# Binder mutations at the surface of a bacterial Hsp70

The target was a bacterial protein of the Hsp70 family of molecular chaperones. Its binding site was made up mainly of strands and the loops adjoining them.

Target sequence: MGKVIGIDFGTTFSVIAHVNEHGQPEIIPNLESERITPSVIMFEDNLVTVGKIAKQSARAVPEQIVEFVKREMGKSKVEFFRAFNQKDYSPEELSALVLRKLKQDAETYLNEEVTDAVITVPAYFHDAEREATRNAGKIAGLNVLQVMNEPTAAALAYGYRPVG

The starting design was a helical minibinder of 78 residues: SEKEYIAAKLRAAMALLPYADGAKAYKKALRVVARLIEKYENEDDKDEEFLDFLRALYAQLEKEYEEQKKKDAAEANQ

All structures and binding effects described here were computed, and none was measured. Each candidate was made from the best design so far, called the working design, and compared with it. Mutated residues always belong to the binder, and the residues they touch belong to the target.

## Candidate 1

Three mutations were made in the first helix: Glu4 to Ala, Ala15 to Leu and Leu16 to Phe. Glu4 had rested on Phe13 and Pro162, Ala15 on Val118, and Leu16 on a broad patch including Ile5, Ala17, Val19 and Pro25.

Relative to the working design, predicted affinity was greatly lowered. No reliable pose emerged. The larger side chains may have crowded the strands, but no single mutation could be blamed.

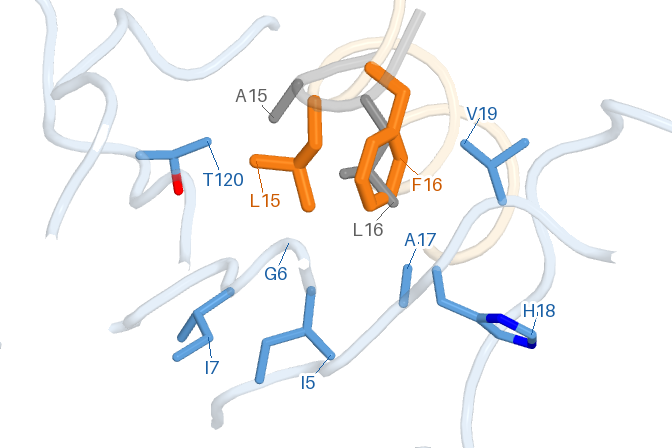
Leu16 to Phe and Ala15 to Leu near target Ile5, Ala17, Val19 and Thr120, with old side chains gray, new ones orange and target residues blue. Only one of the repeated predictions is pictured each time, with dashes for its possible hydrogen bonds; the text counts only contacts that most of the models share.

## Candidate 2

Gln60, a third-helix residue that grazed Pro151, was mutated to Glu.

This candidate was predicted to bind far worse, and its placement was uncertain. The added negative charge may have been unwelcome near the target's Glu150.

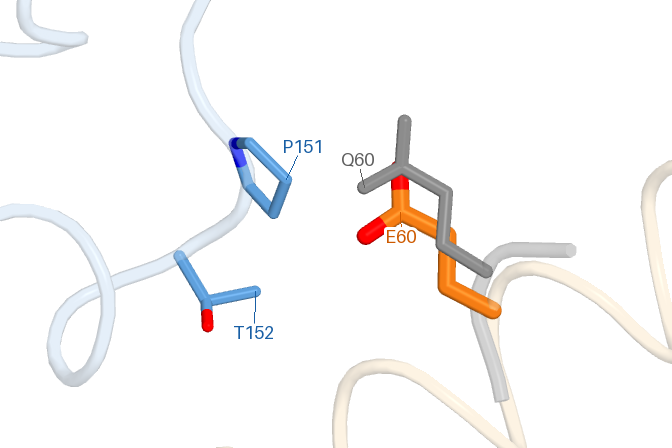
Gln60 to Glu, overlaid on the earlier pose, beside target Pro151 and Thr152.

## Candidate 3

This candidate combined Glu4 to Val, Ala8 to Ile and Asp47 to Val. Glu4 had touched Phe13 and Pro162, Ala8 lay against Phe13 and Val15, and Asp47, in a loop, brushed Tyr158.

Computed affinity was sharply diminished, with no dependable pose. Branched isoleucine may have been too bulky for position 8, although its effect was not isolated.

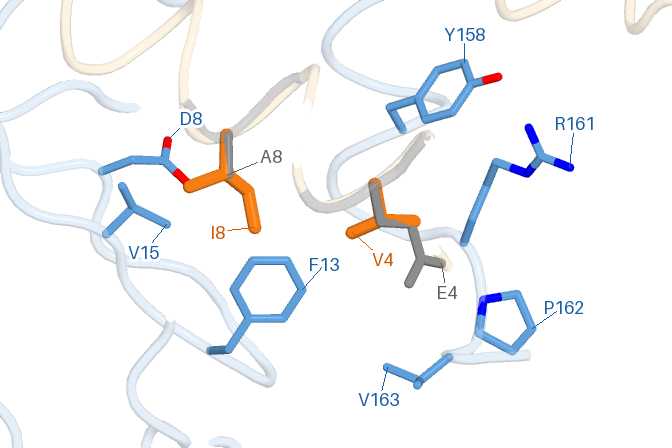
Glu4 to Val and Ala8 to Ile, overlaid on the earlier pose, near target Asp8, Phe13, Val15 and Pro162.

## Candidate 4

Ala15, which sat against Val118, was mutated to Val.

Predicted affinity fell steeply, and the binder could not be placed with confidence. Since valine adds just two methyl groups, the site probably had little room to spare; valine is also less suited to helices than alanine.

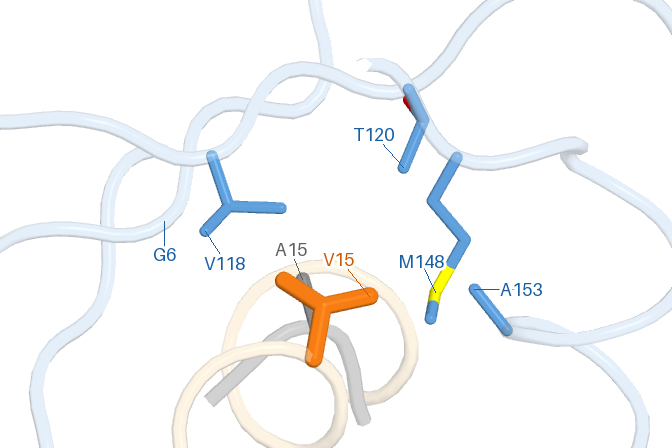
Ala15 to Val near target Val118, Thr120 and Met148.

## Candidate 5

Ala7, in the first helix and only just reaching Tyr158, was mutated to Phe.

Versus the working design, modelled binding was much worse. No trustworthy pose was found, perhaps because the ring could not fit beside the target's tyrosine.

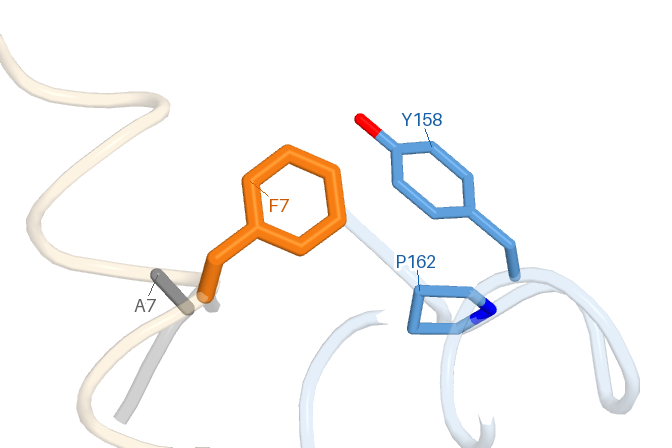
Ala7 to Phe beside target Tyr158 and Pro162.

## Candidate 6

The mutations were Lys3 to Ile, Glu49 to Asp and Phe53 to Leu. Lys3 had leaned on Tyr158, Glu49 had skimmed Tyr158 and Arg161, and Phe53 had covered Ala154, Ala155 and Tyr158.

Expected affinity was greatly diminished, and the pose was unresolved. Shared packing around Tyr158 may have been disturbed, but the individual effects remained unknown.

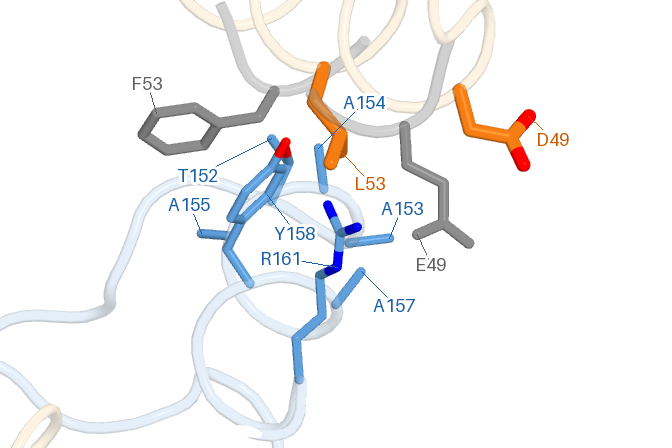
Phe53 to Leu and Glu49 to Asp, overlaid on the earlier pose, near target Ala154, Ala155, Tyr158 and Arg161.

## Candidate 7

Glu49, in the third helix and in marginal contact with Tyr158 and Arg161, was mutated to Met.

Predicted affinity was raised, and this candidate became the working design. Met49 made no persistent contact with the target, while the binder's Leu16 gained one with Val4. The benefit may therefore have been indirect, through the way the helices sat.

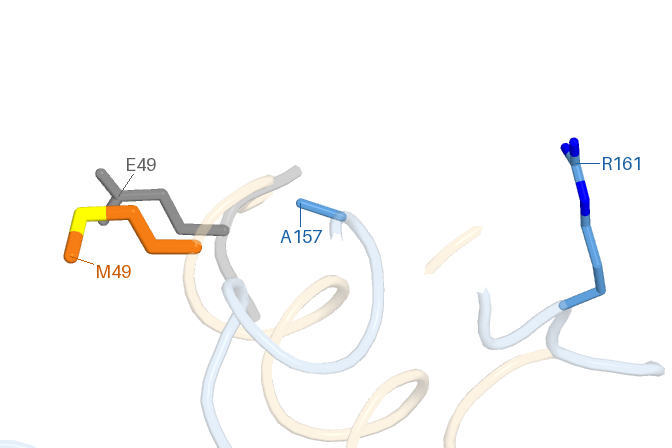
Glu49 to Met near target Ala157 and Arg161.

## Candidate 8

Ala15 to Tyr, Phe53 to Tyr and Leu57 to Val were introduced together. Ala15 had touched Val118, and the other two had rested on Pro151.

The candidate was predicted to bind far worse, without a credible pose. Tyrosine at a position that had not accepted valine was a plausible cause, though either other mutation could have contributed.

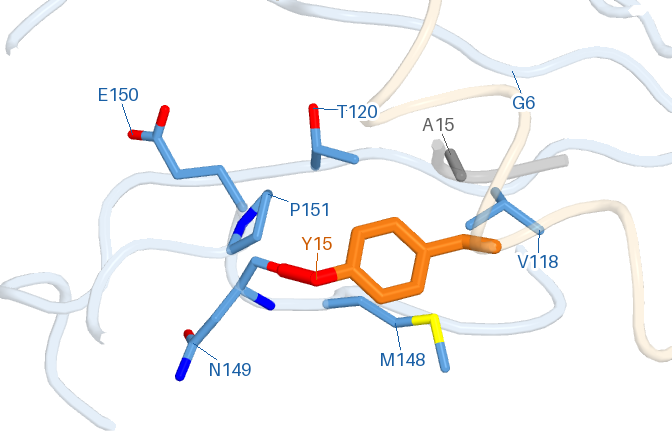
Ala15 to Tyr near target Val118, Thr120, Met148 and Pro151.

## Candidate 9

Asp21, in the loop after the first helix, was mutated to Asn. It had lain against Gly23, with a hydrogen bond joining the two backbones.

Computed affinity was markedly diminished. Asn21 kept both interactions, so the contacts did not explain the loss.

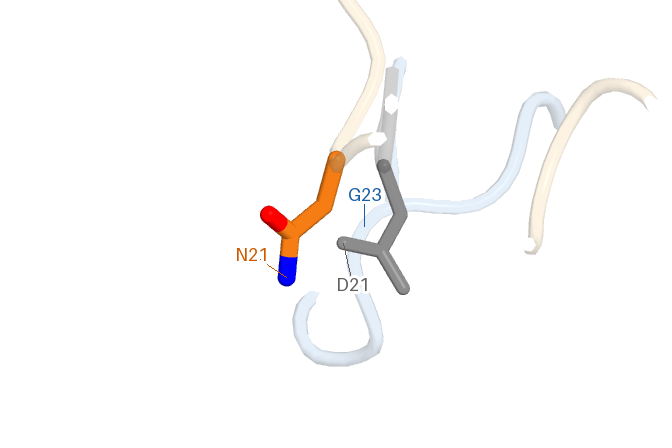
Asp21 to Asn beside target Gly23.

## Candidate 10

Ala8, lying against Phe13 and Val15, was mutated to Ser.

Relative to the working design, predicted affinity was greatly lowered. Ser8 kept that packing and added a hydrogen bond to the target's Asp8, while the binder's Leu16 lost contact with Val4. These small shifts did not readily account for so large a drop.

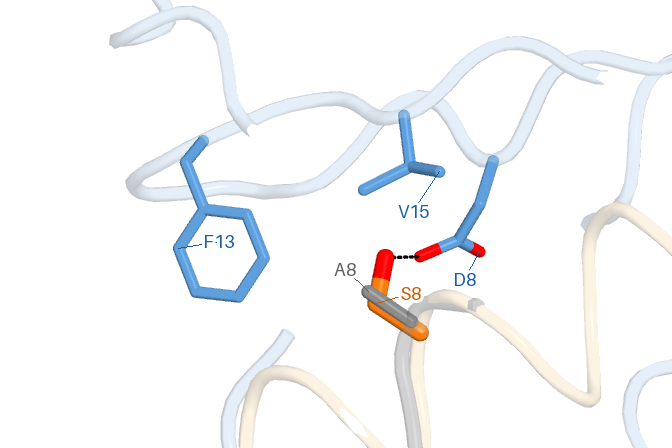
Ala8 to Ser with target Asp8, Phe13 and Val15.

## Candidate 11

Ala13, a first-helix residue at the fringe of Ala17 and Pro25, was mutated to Glu.

The candidate was predicted to bind better and became the working design, now carrying Met49 and Glu13. Glu13 lay along Pro25, Glu26 and Ile27, and the binder's Arg11 gained contact with Thr120. With no salt bridge from Glu13, the gain probably came from its longer reach across the strand.

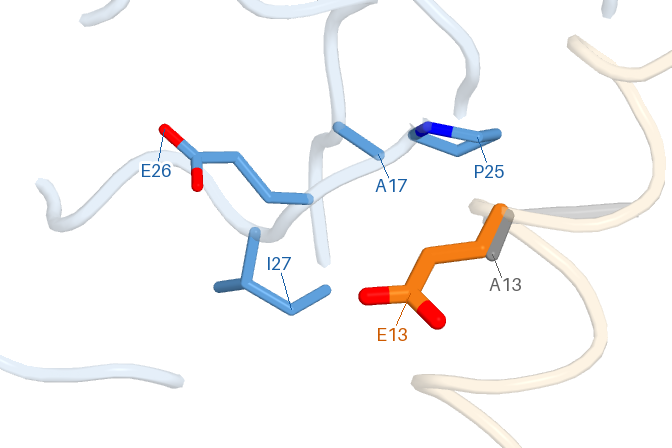
Ala13 to Glu near target Pro25, Glu26 and Ile27.

## Candidate 12

Ala8 to Ser was tried again, now alongside Glu13. The alanine had still been touching Phe13 and Val15.

Computed affinity was essentially retained, and the mutation was not carried forward. Ser8 again preserved the packing and hydrogen-bonded to Asp8. The contrast with candidate 10 suggested that serine's effect depended on the surrounding sequence, and that the extra bond was no advantage in itself.

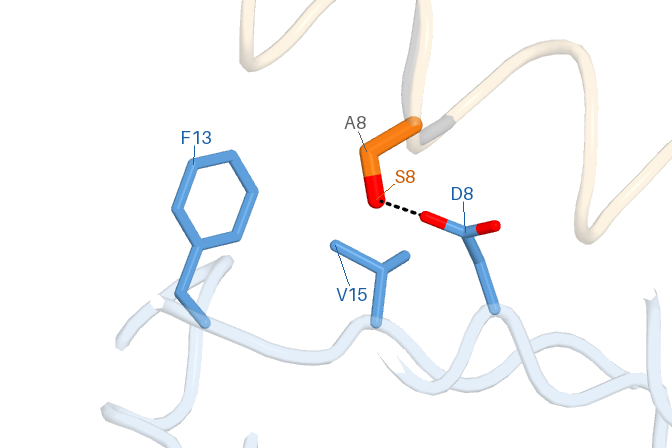
Ala8 to Ser beside target Asp8, Phe13 and Val15.

## Candidate 13

Ala8 to Ser was combined with Glu43 to Asp and Gln60 to Arg. Ala8 had rested on Phe13 and Val15, the loop residue Glu43 had no lasting target contact, and Gln60 had grazed Asn149 and Pro151.

Predicted affinity was raised, and all three mutations entered the working design. Ser8 bonded to Asp8 as before, Asp43 made no steady contact, and Arg60 hydrogen-bonded to the backbone of Asn149. Elsewhere in the binder, Met14 gained contact with Met148 and Arg11 lost Thr120. A long, positive side chain near the target's Glu150 was a reasonable explanation, consistent with candidate 2, but Arg60 was never tested alone.

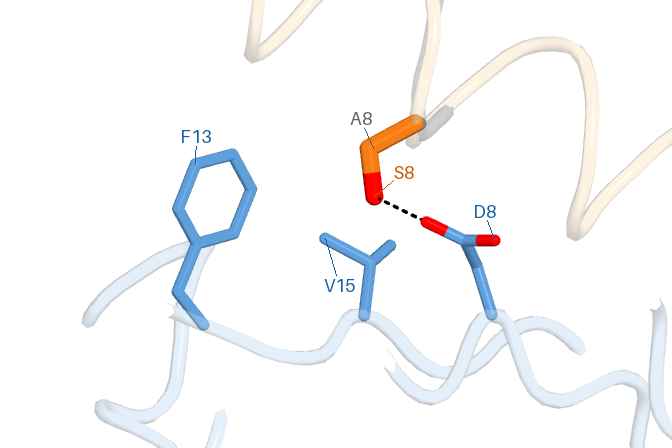
Ala8 to Ser among target Asp8, Phe13 and Val15.

## Candidate 14

Ser8, which bonded to Asp8 and touched Phe13 and Val15, was mutated to Val.

Versus the working design, modelled binding was far worse. Val8 touched all three residues but could not form the hydrogen bond. Although the binder's Arg11 gained contact with Pro151, its Tyr5 and Ala12 lost Val15, and its Glu2 lost a salt bridge to Arg35. The branched side chain had probably displaced the helix.

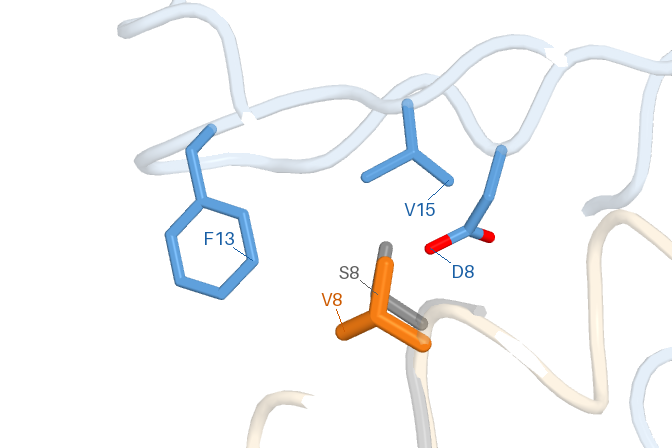
Ser8 to Val with target Asp8, Phe13 and Val15.

## Candidate 15

The mutations were Tyr5 to Asn, Glu13 to Phe and Ala15 to Leu. Tyr5 had covered Val15, Arg35 and Ile36, Glu13 had touched Pro25 and Glu26, and Ala15 had sat on Val118.

Expected affinity was severely diminished, and no reliable pose remained. Loss of the tyrosine ring and crowding at position 15 were both plausible, but the three effects could not be separated.

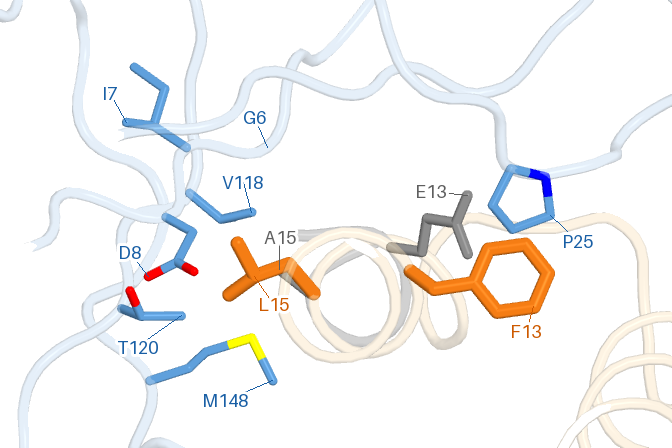
Ala15 to Leu and Glu13 to Phe near target Pro25, Val118, Thr120 and Met148.

## Candidate 16

Ala12, which met Val15 from the middle of the first helix, was mutated to Pro.

Predicted affinity was greatly lowered, and the placement was uncertain. Proline cannot donate a backbone hydrogen bond and probably distorted this central helix.

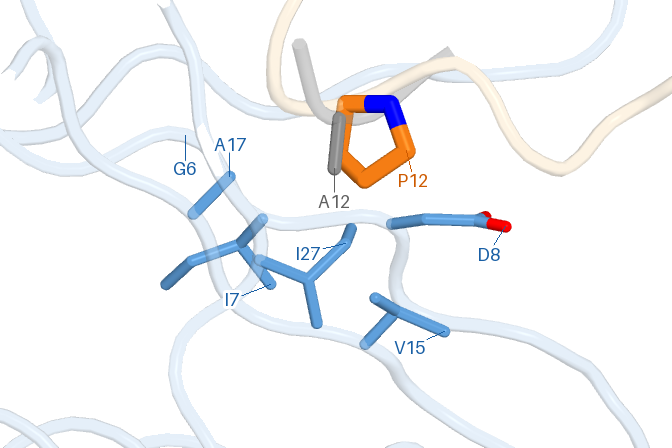
Ala12 to Pro near target Val15, Ala17 and Ile27.

## What the target favored

Candidate 13 was the best design overall. Carrying Ser8, Glu13, Asp43, Met49 and Arg60, it was predicted to bind far better than the starting design, with a confidently modelled interface.

Final sequence: SEKEYIASKLRAEMALLPYADGAKAYKKALRVVARLIEKYENDDDKDEMFLDFLRALYARLEKEYEEQKKKDAAEANQ

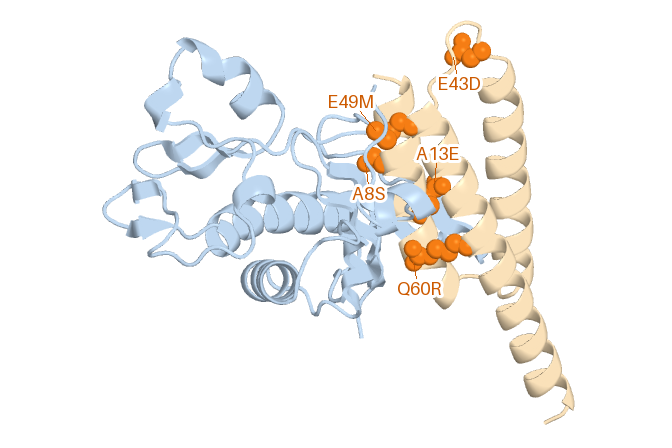
The final complex, with the target pale blue, the binder pale orange and side chains that differ from the start as orange spheres.

The predictions favored an intact first helix with small residues facing the target's strands: alanine at positions 12 and 15, against Val15 and Val118, and alanine or, in the right context, serine at position 8. Larger nonpolar side chains flanked them, with the binder's Leu16 on the patch around Ile5 and Val19, Tyr5 on Ile36, Tyr19 on Val118 and Leu145, and Phe53 and Leu57 on Pro151. The binder's Arg11 paired with the target's Asp8 and Glu150, and its Glu2 with Arg35. These flanking contacts were seen in the model, though their individual importance was not tested.

At the edges, the predictions favored glutamate at binder position 13, aspartate over asparagine at 21, methionine at 49 and, more tentatively, arginine at 60. They argued against valine at 8, anything larger than alanine at 15, phenylalanine at 7, proline at 12 and glutamate at 60.